Q: The target is an HPr-rel-A system PqqD family protein from Thiodictyon, possibly just one domain of it: MLSSASNRPPLYEVCPADKLVWAHWEADSSLYHRGTGETHLLSPLPTEIVRTLERGPLTLTELAAVLAGVCETPDSADWQDKLGRILGDLMALEIVDRRDDED

The starting binder is a nanobody: QVQLVESGGGSVQAGGSLRLSCAASGRTISNYNMAWFRQAPGKERENVAVINSDGSITYYAESVKGRFTISRDNAKNTVYLQMNSLKPEDTAVYYCAAALDYLSALRGEGDVDYWGQGTQVTVSS

Computed backbone of the complex, before any changes:
Amino acid sequence: MLSSASNRPPLYEVCPADKLVWAHWEADSSLYHRGTGETHLLSPLPTEIVRTLERGPLTLTELAAVLAGVCETPDSADWQDKLGRILGDLMALEIVDRRDDED
Amino acid sequence: QVQLVESGGGSVQAGGSLRLSCAASGRTISNYNMAWFRQAPGKERENVAVINSDGSITYYAESVKGRFTISRDNAKNTVYLQMNSLKPEDTAVYYCAAALDYLSALRGEGDVDYWGQGTQVTVSS
């Protein structure tokens, strides 16, 4: 069990909700970020990542477990690596933030 | 170590379509974020479209939204740009770029790992 003071796993969270504007298509979603002025097209997996994090911050391990159930796939190391890569992309786009410590 | 070669450029009348290909050789590009940039004479190089490594996130410059589609086929080590409803303003040399970092692919700065040689697209009115 990790303490909040020194080595707790990072939490991932969506940027403030008033920054994002969603539009949904059949397979993909469009996400406009008011702060960057950029619109990105998200396939179902990155869409579900952002929607899940809109419900509250999660660690990578927690997110992977939730989405493994939703996507009916094993919660493997490869699955967690895939999610980590997409989270990195979403962080670069300022859609998701990572908190390393307690606020 | 990776060589990117664009093809599919040429001349077309306004309203026409072209499909650009960017074939990579040497190393697989499956871990790379891929982008198309363009540069018209006397203008700065600008981003056209970006696709992340697994294709799950894409970006389009406002000037091309709804007309251009970026896609990738990692098994063929190739990235495509389908360009529809072409306008004279789309006339430029189009470059393929590869970067491990998504922001580098988006902005065409710093740590872009590979650039292609470019292919000319000319749209006549």
């Amino acid at each position: 069990m990790l303490s909040s003071a020194s080595n707790r796993p990072p939490l991932y969270e969506v940027c403030p909700a008033d920054k994002l504007v969603w539009a949904h298509w059949e397979a993909d979603s469009s996400l406009y970020h008011r702060g960057t002025g950029e619109t990105h097209l998200l396939s179902p997996l990155p869409t579900e990542i952002v929607r899940t994090l809109e419900r509250g911050p999660l660690t990578l391990t927690e997110l992977a477990a939730v989405l493994a159930g939703v996507c009916e796939t094993p919660d493997s190391a490869d699955w967690q690596d895939k999610l980590g890569r997409i989270l990195g992309d979403l962080m670069a786009l300022e859609i998701v933030d990572r908190r390393d410590d307690e606020d | 170590q990776v060589q990117l070669v664009e093809s599919g450029g040429g001349s077309v009348q306004a309203g026409g379509s072209l499909r650009l290909s960017c074939a990579a050789s040497g190393r697989t590009i499956s871990n790379y974020n891929m982008a198309w940039f363009r540069q018209a004479p006397g203008k700065e190089r600008e981003n056209v479209a970006v696709i992340n490594s697994d294709g799950s996130i894409t970006y389009y410059a406002e000037s091309v939204k709804g007309r251009f589609t970026i896609s990738r086929d990692n098994a063929k080590n190739t990235v495509y740009l389908q360009m529809n409803s072409l306008k004279p303003e789309d006339t430029a040399v189009y470059y393929c770029a590869a970067a491990l970092d998504y922001l580098s692919a988006l902005r065409g700065e710093g740590d872009v790992d590979y650039w292609g040689q470019g292919t000319q697209v000319t749209v006549s009115s």

How does it sit?

A: Every structure and outcome here is a computed prediction, not an assay result. Numbering runs sequentially along each chain, without an antibody scheme.

The binder's CDR2 lies along a target strand, with S56 and T58 pairing backbone to backbone with target S43 and L41. Binder I57 rests against target L42, P46 and L90, Y59 lies against E38 and H40, and framework K65 hydrogen-bonds to T39. On a target helix, D89 takes a hydrogen bond from binder N52, while Y102 of CDR3 covers D89 and L93.

Q: Consider L103F in CDR3. Does it raise, lower or preserve predicted binding?

A: It roughly preserves it, so the parent sequence stays. Leucine and phenylalanine both only graze target A92, so the ring seems to find little to grip. A salt bridge appears between binder R107 and target E38, without evident benefit.

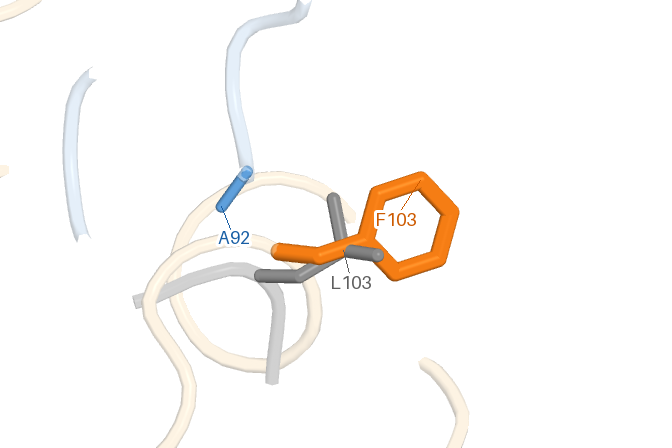
Binder L103F beside target A92, with the old side chain gray, the new one orange and target residues blue. Here and below, any dashes link polar atoms that lie close in one sampled model; the discussion ignores those that don't recur across predictions.

Q: What is the predicted consequence of N31T, Y59L and Y102R together?

A: Reduced binding. In CDR1, position 31 loses a faint contact with target R85. L59 keeps target H40 but loses E38, and R102 gives up the tyrosine's hold on D89 and L93, merely brushing A92. Binder R107 bridges to E38 and K65 leans on T39, but the lost aromatic packing may outweigh both.

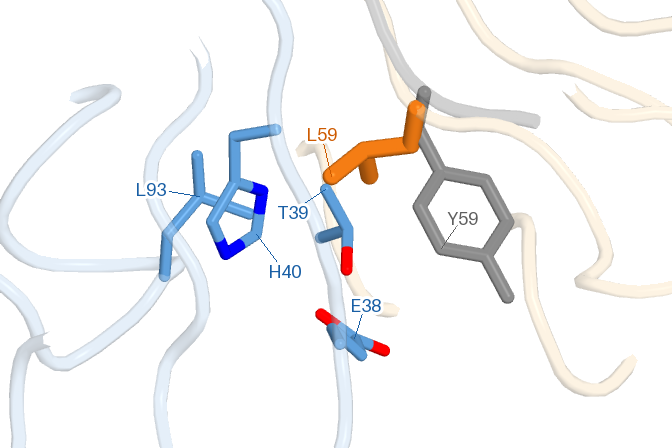
Y59L with target E38, T39, H40 and L93.

Q: Is N52S in CDR2 a gain or a loss?

A: A predicted loss. Asparagine hydrogen-bonds to target D89, whereas serine hardly reaches it, probably because it is shorter.

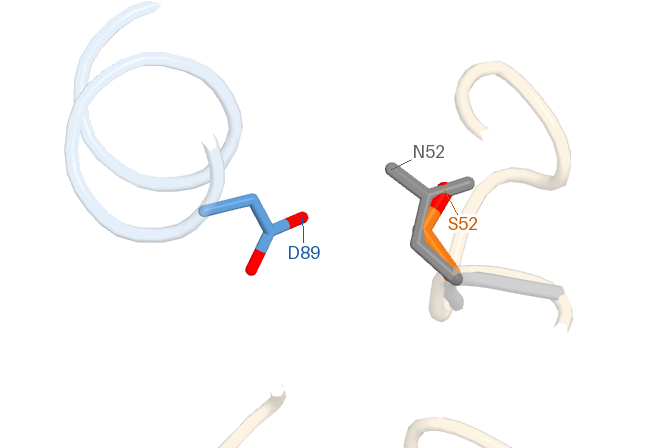
N52S with target D89.

Q: Does binding survive S53D in CDR2 intact?

A: Yes, it is predicted to be about the same, and the parent sequence is kept. Serine only skims target R85. Aspartate forms a salt bridge with it but also sits near the negative D89, so attraction and repulsion may cancel.

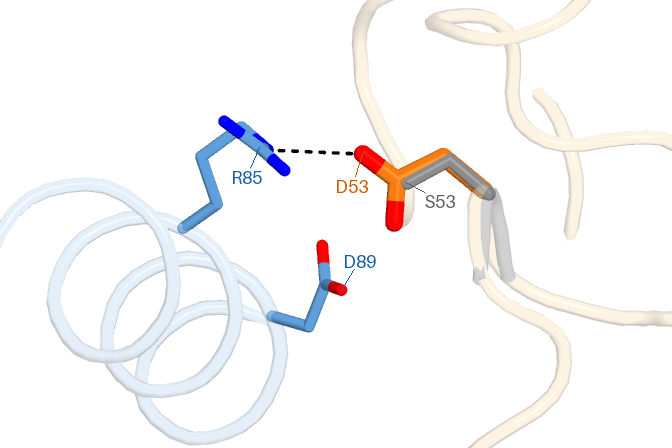
S53D with target R85 and D89.

Q: Consider D54S, L100K and L103R. Which way does binding move?

A: Up, in the prediction, and this variant becomes the parent sequence. Where leucine grazed target A92, R103 forms a salt bridge with E38, hydrogen-bonds to the A92 backbone and lies against L93. Arginine suits such a spot, with a long nonpolar stem and a charged tip.

In CDR2, position 54 loses a light touch on target K82 and keeps one on I86. CDR3 position 100 has no lasting contact either way. R103 is the likeliest contributor, but it is not isolated.

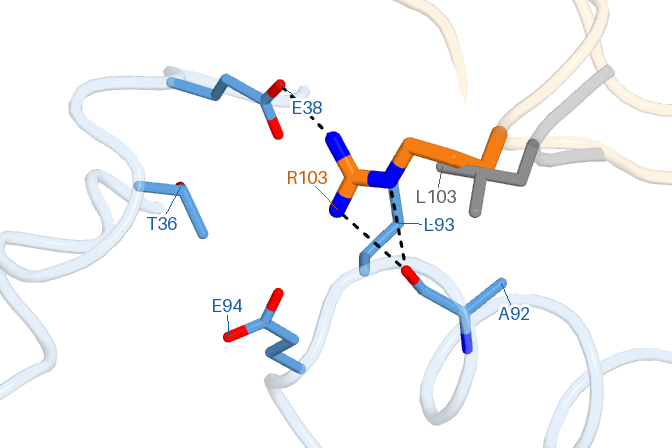
L103R with target T36, E38, A92, L93 and E94.

Q: Summarise the effect of N33K, Y59S and D101L.

A: Sharply reduced predicted binding, with no reliable placement on the target. In the parent sequence, N33 of CDR1 brushes target D89, Y59 lies against E38 and H40, and D101 of CDR3 brushes A92. The new contacts cannot be read, and this variant alone cannot assign blame.

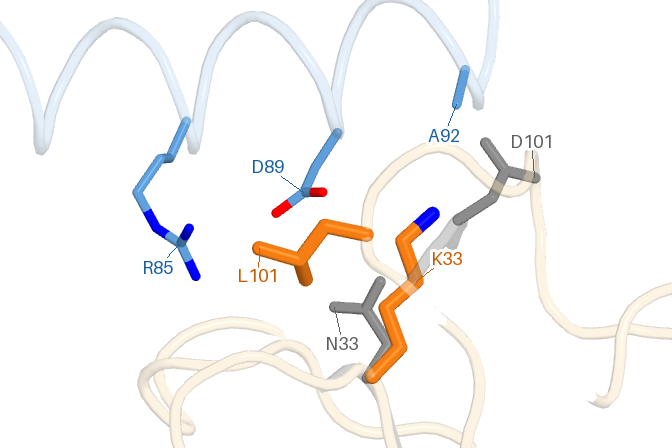
D101L and N33K laid onto the parent sequence's pose, with target R85, D89 and A92.

Q: Is D101I alone a gain or a loss?

A: A large predicted loss, again without a trustworthy pose. The aspartate's slight contact with target A92 does not explain this. It may help shape CDR3 in a way a hydrophobic residue cannot.

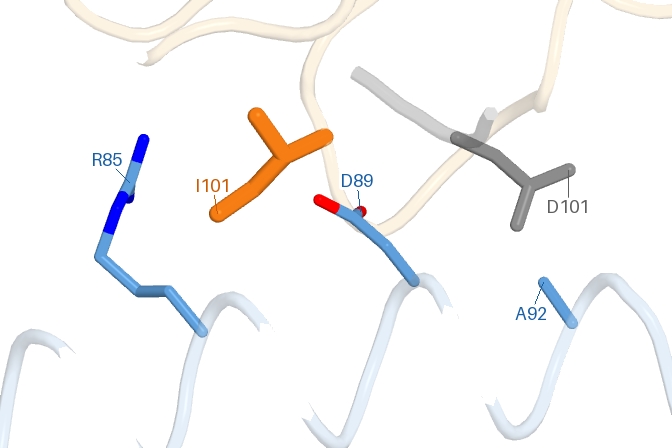
D101I laid onto the parent sequence's pose, with target R85, D89 and A92.

Q: Does binding survive S53N intact?

A: No, it is predicted to weaken. Serine skims target R85, and asparagine skims both R85 and D89. The contacts give no clear cause, though the amide may add bulk without the salt bridge that aspartate gains.

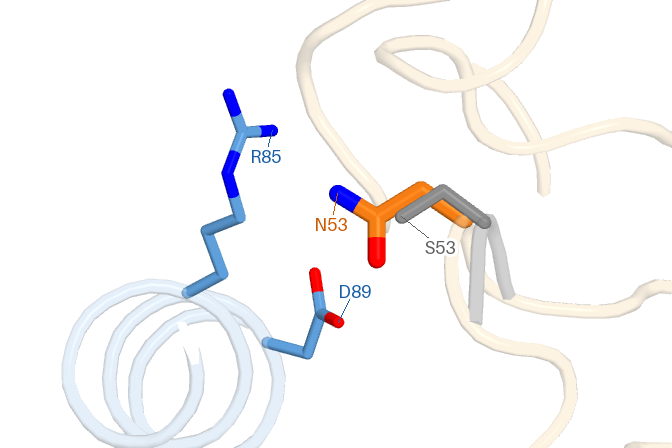
S53N with target R85 and D89.

Q: Consider A99S in CDR3. Does it raise, lower or preserve binding?

A: Predicted binding is about preserved, and the substitution is not carried forward. Neither residue has a steady contact with the target, so the hydroxyl appears to add nothing.

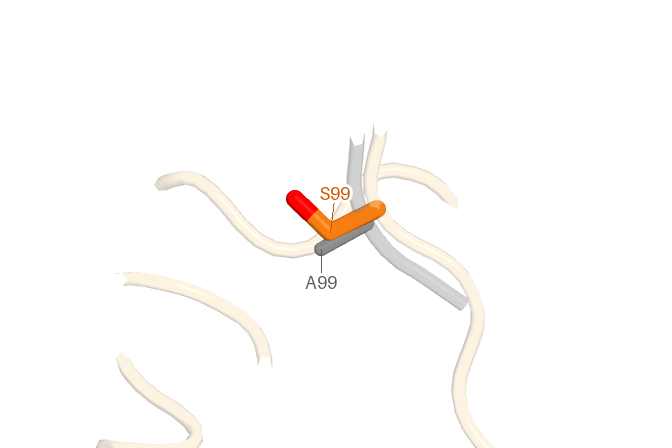
A99S, with no target residue close enough to draw.

Q: What follows from S30G, T58V and D111G?

A: Enhanced predicted binding, and all three enter the parent sequence. In CDR1, position 30 loses a faint contact with target R85, while CDR3 position 111 has no regular contact before or after. V58 keeps threonine's backbone pairing with target L41, and both branched side chains suit a strand. The contacts neither explain the gain nor single out a substitution.

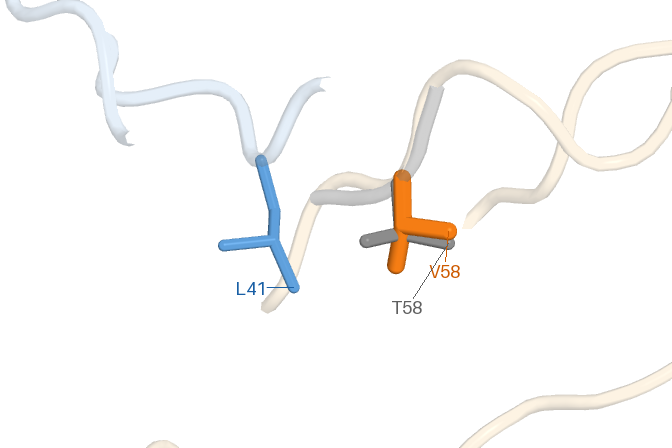
T58V with target L41.

Q: Is Y59T a gain or a loss?

A: A predicted gain, and it joins the parent sequence. Tyrosine lay against target E38 and H40. Threonine gives up E38 but stays against H40 and adds a hydrogen bond to it. A short, strand-friendly side chain with a well-placed hydroxyl seems to suit this histidine better than a large ring.

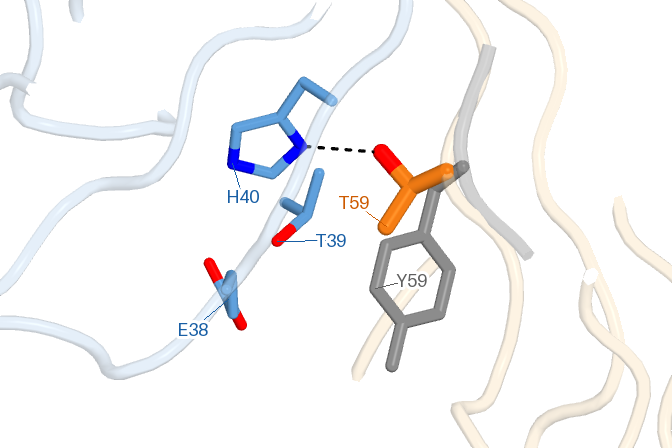
Y59T with target E38, T39 and H40.

Q: Does binding survive V58T, Y102R and R103V intact?

A: No, it is predicted to weaken greatly. T58 retains the pairing with target L41, but R102 keeps only L93, losing D89. V103 has no steady contact, so the arginine's links to E38 and A92 vanish. Binder S56 also loses a hydrogen bond to target S43, while K65 settles against T39. Weakening two CDR3 anchors at once plausibly accounts for much of the drop.

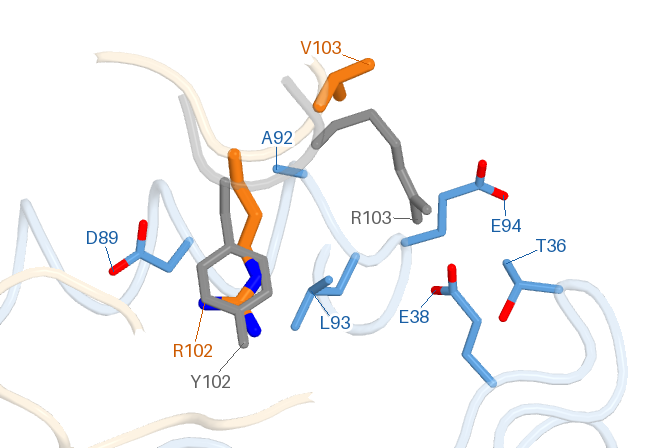
Y102R and R103V with target T36, E38, D89, A92, L93 and E94.

Q: Consider S56I, T59Q and D101N. Which way does binding move?

A: Far down in the prediction, with no dependable pose. Binder S56 had bonded to target S43 and rested on P46, T59 had bonded to H40, and D101 had brushed A92. Two useful hydroxyls are removed, and position 101 is already known to be sensitive, so any of the three could contribute.

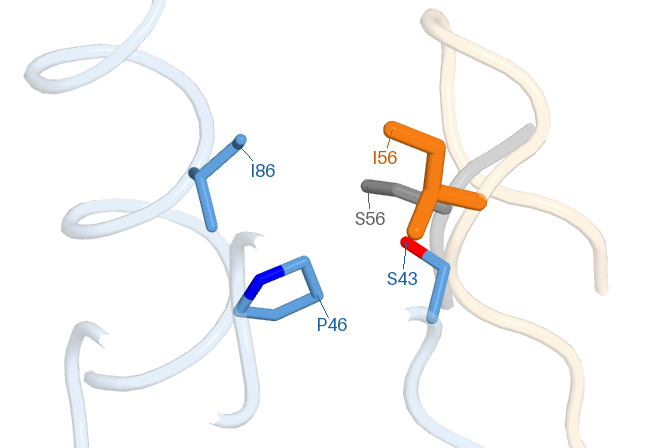
S56I laid onto the parent sequence's pose, with target S43, P46 and I86.

Q: Summarise the effect of Y102R alone.

A: Reduced predicted binding. Tyrosine covers target D89 and L93, whereas arginine lies against A92 and L93 and forms no salt bridge with D89. Binder S56 again loses a hydrogen bond to target S43. The flat ring seems to fit this helix surface better than a flexible positive side chain.

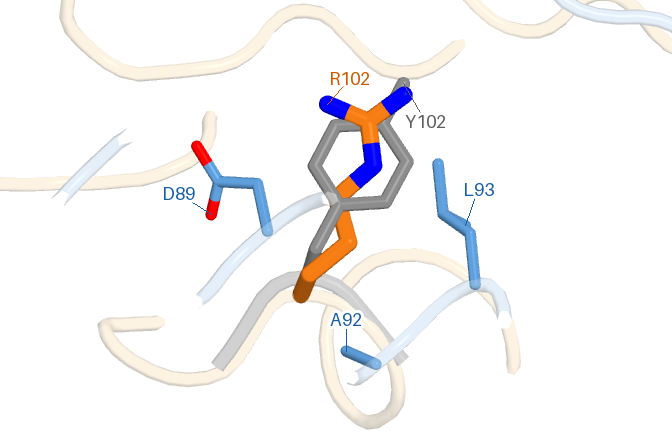
Y102R with target D89, A92 and L93.

Q: Is the S53P, S56G and R103E variant a gain or a loss?

A: A large predicted loss. P53 loses the light contact with target R85. G56 keeps its backbone pairing with S43 but loses the other hydrogen bond and the contact with P46. E103 only grazes A92, and its charge should be unwelcome near target E38, the arginine's former partner.

Binder T59 gains contact with E38 and Y60 pairs with the T39 backbone, evidently too little to compensate.

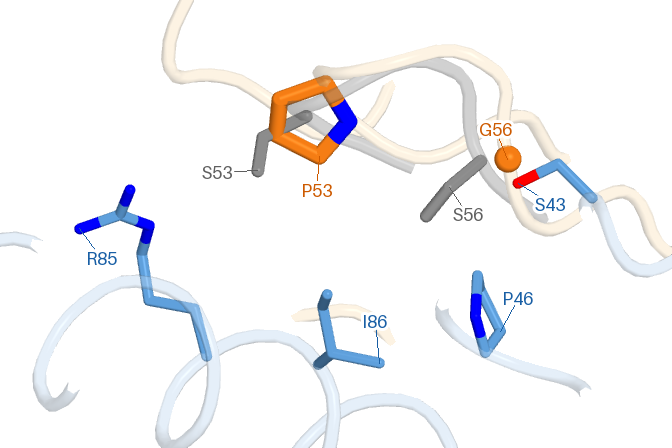
S56G and S53P with target S43, P46, R85 and I86.

Q: Does binding survive N31G, S56T and T59V intact?

A: No, predicted binding falls steeply. G31 loses a faint contact with target R85, while T56 keeps all of serine's contacts with S43 and P46. V59 still touches H40 but, lacking a hydroxyl, cannot hydrogen-bond to it. That is the clearest loss, though it may not explain so large a drop.

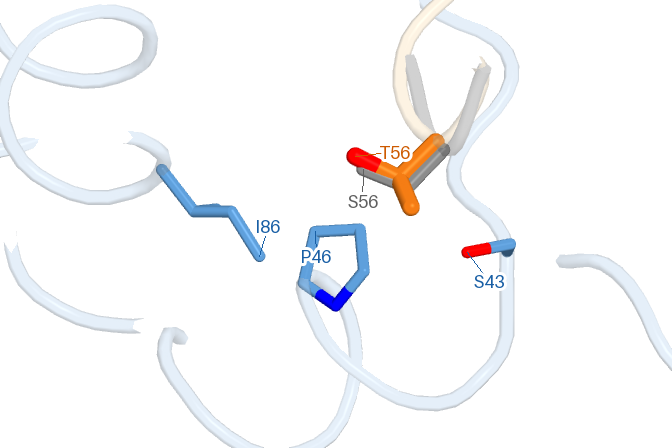
S56T with target S43, P46 and I86.

Q: Which design comes out best overall?

A: The one carrying S30G, D54S, T58V, Y59T, L100K, L103R and D111G. It is predicted to bind far better than the start, with a confidently modelled interface.

Its sequence is: QVQLVESGGGSVQAGGSLRLSCAASGRTIGNYNMAWFRQAPGKERENVAVINSSGSIVTYAESVKGRFTISRDNAKNTVYLQMNSLKPEDTAVYYCAAAKDYRSALRGEGGVDYWGQGTQVTVSS

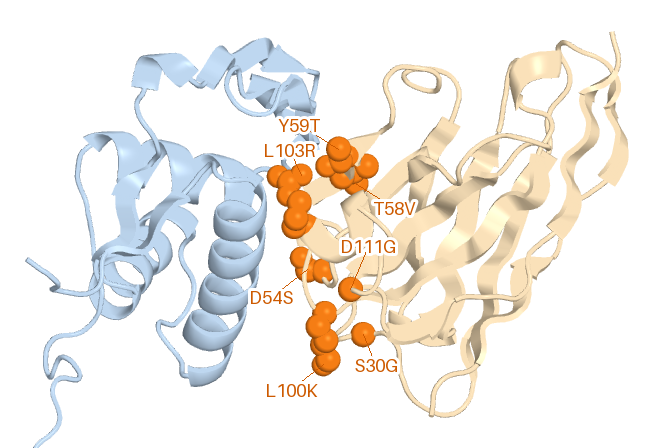
The final complex, with the target pale blue, the binder pale orange and side chains that differ from the start as orange spheres.

Q: What does this target want from a binder?

A: The predictions favor a CDR2 that pairs with the target strand: serine at 56 against S43, valine at 58 against L41, and hydrophobic I57 against L42, P46 and L90. Threonine at 59 supplies a hydroxyl for H40. Framework Y60 rests on target L41 and K65 bonds to T39, though positions 57, 60 and 65 are never varied.

Along the helix, they favor asparagine at 52 to reach target D89, an aromatic tyrosine at 102 over D89 and L93, and arginine at 103 linking E38 to the A92 backbone.

They argue against shortening N52 to serine, putting asparagine at 53 or arginine at 102, and replacing D101, despite its slight contact. Replacing S56, or losing the hydroxyl at 59 or the positive charge at 103, also looks risky, though that evidence comes from combined substitutions.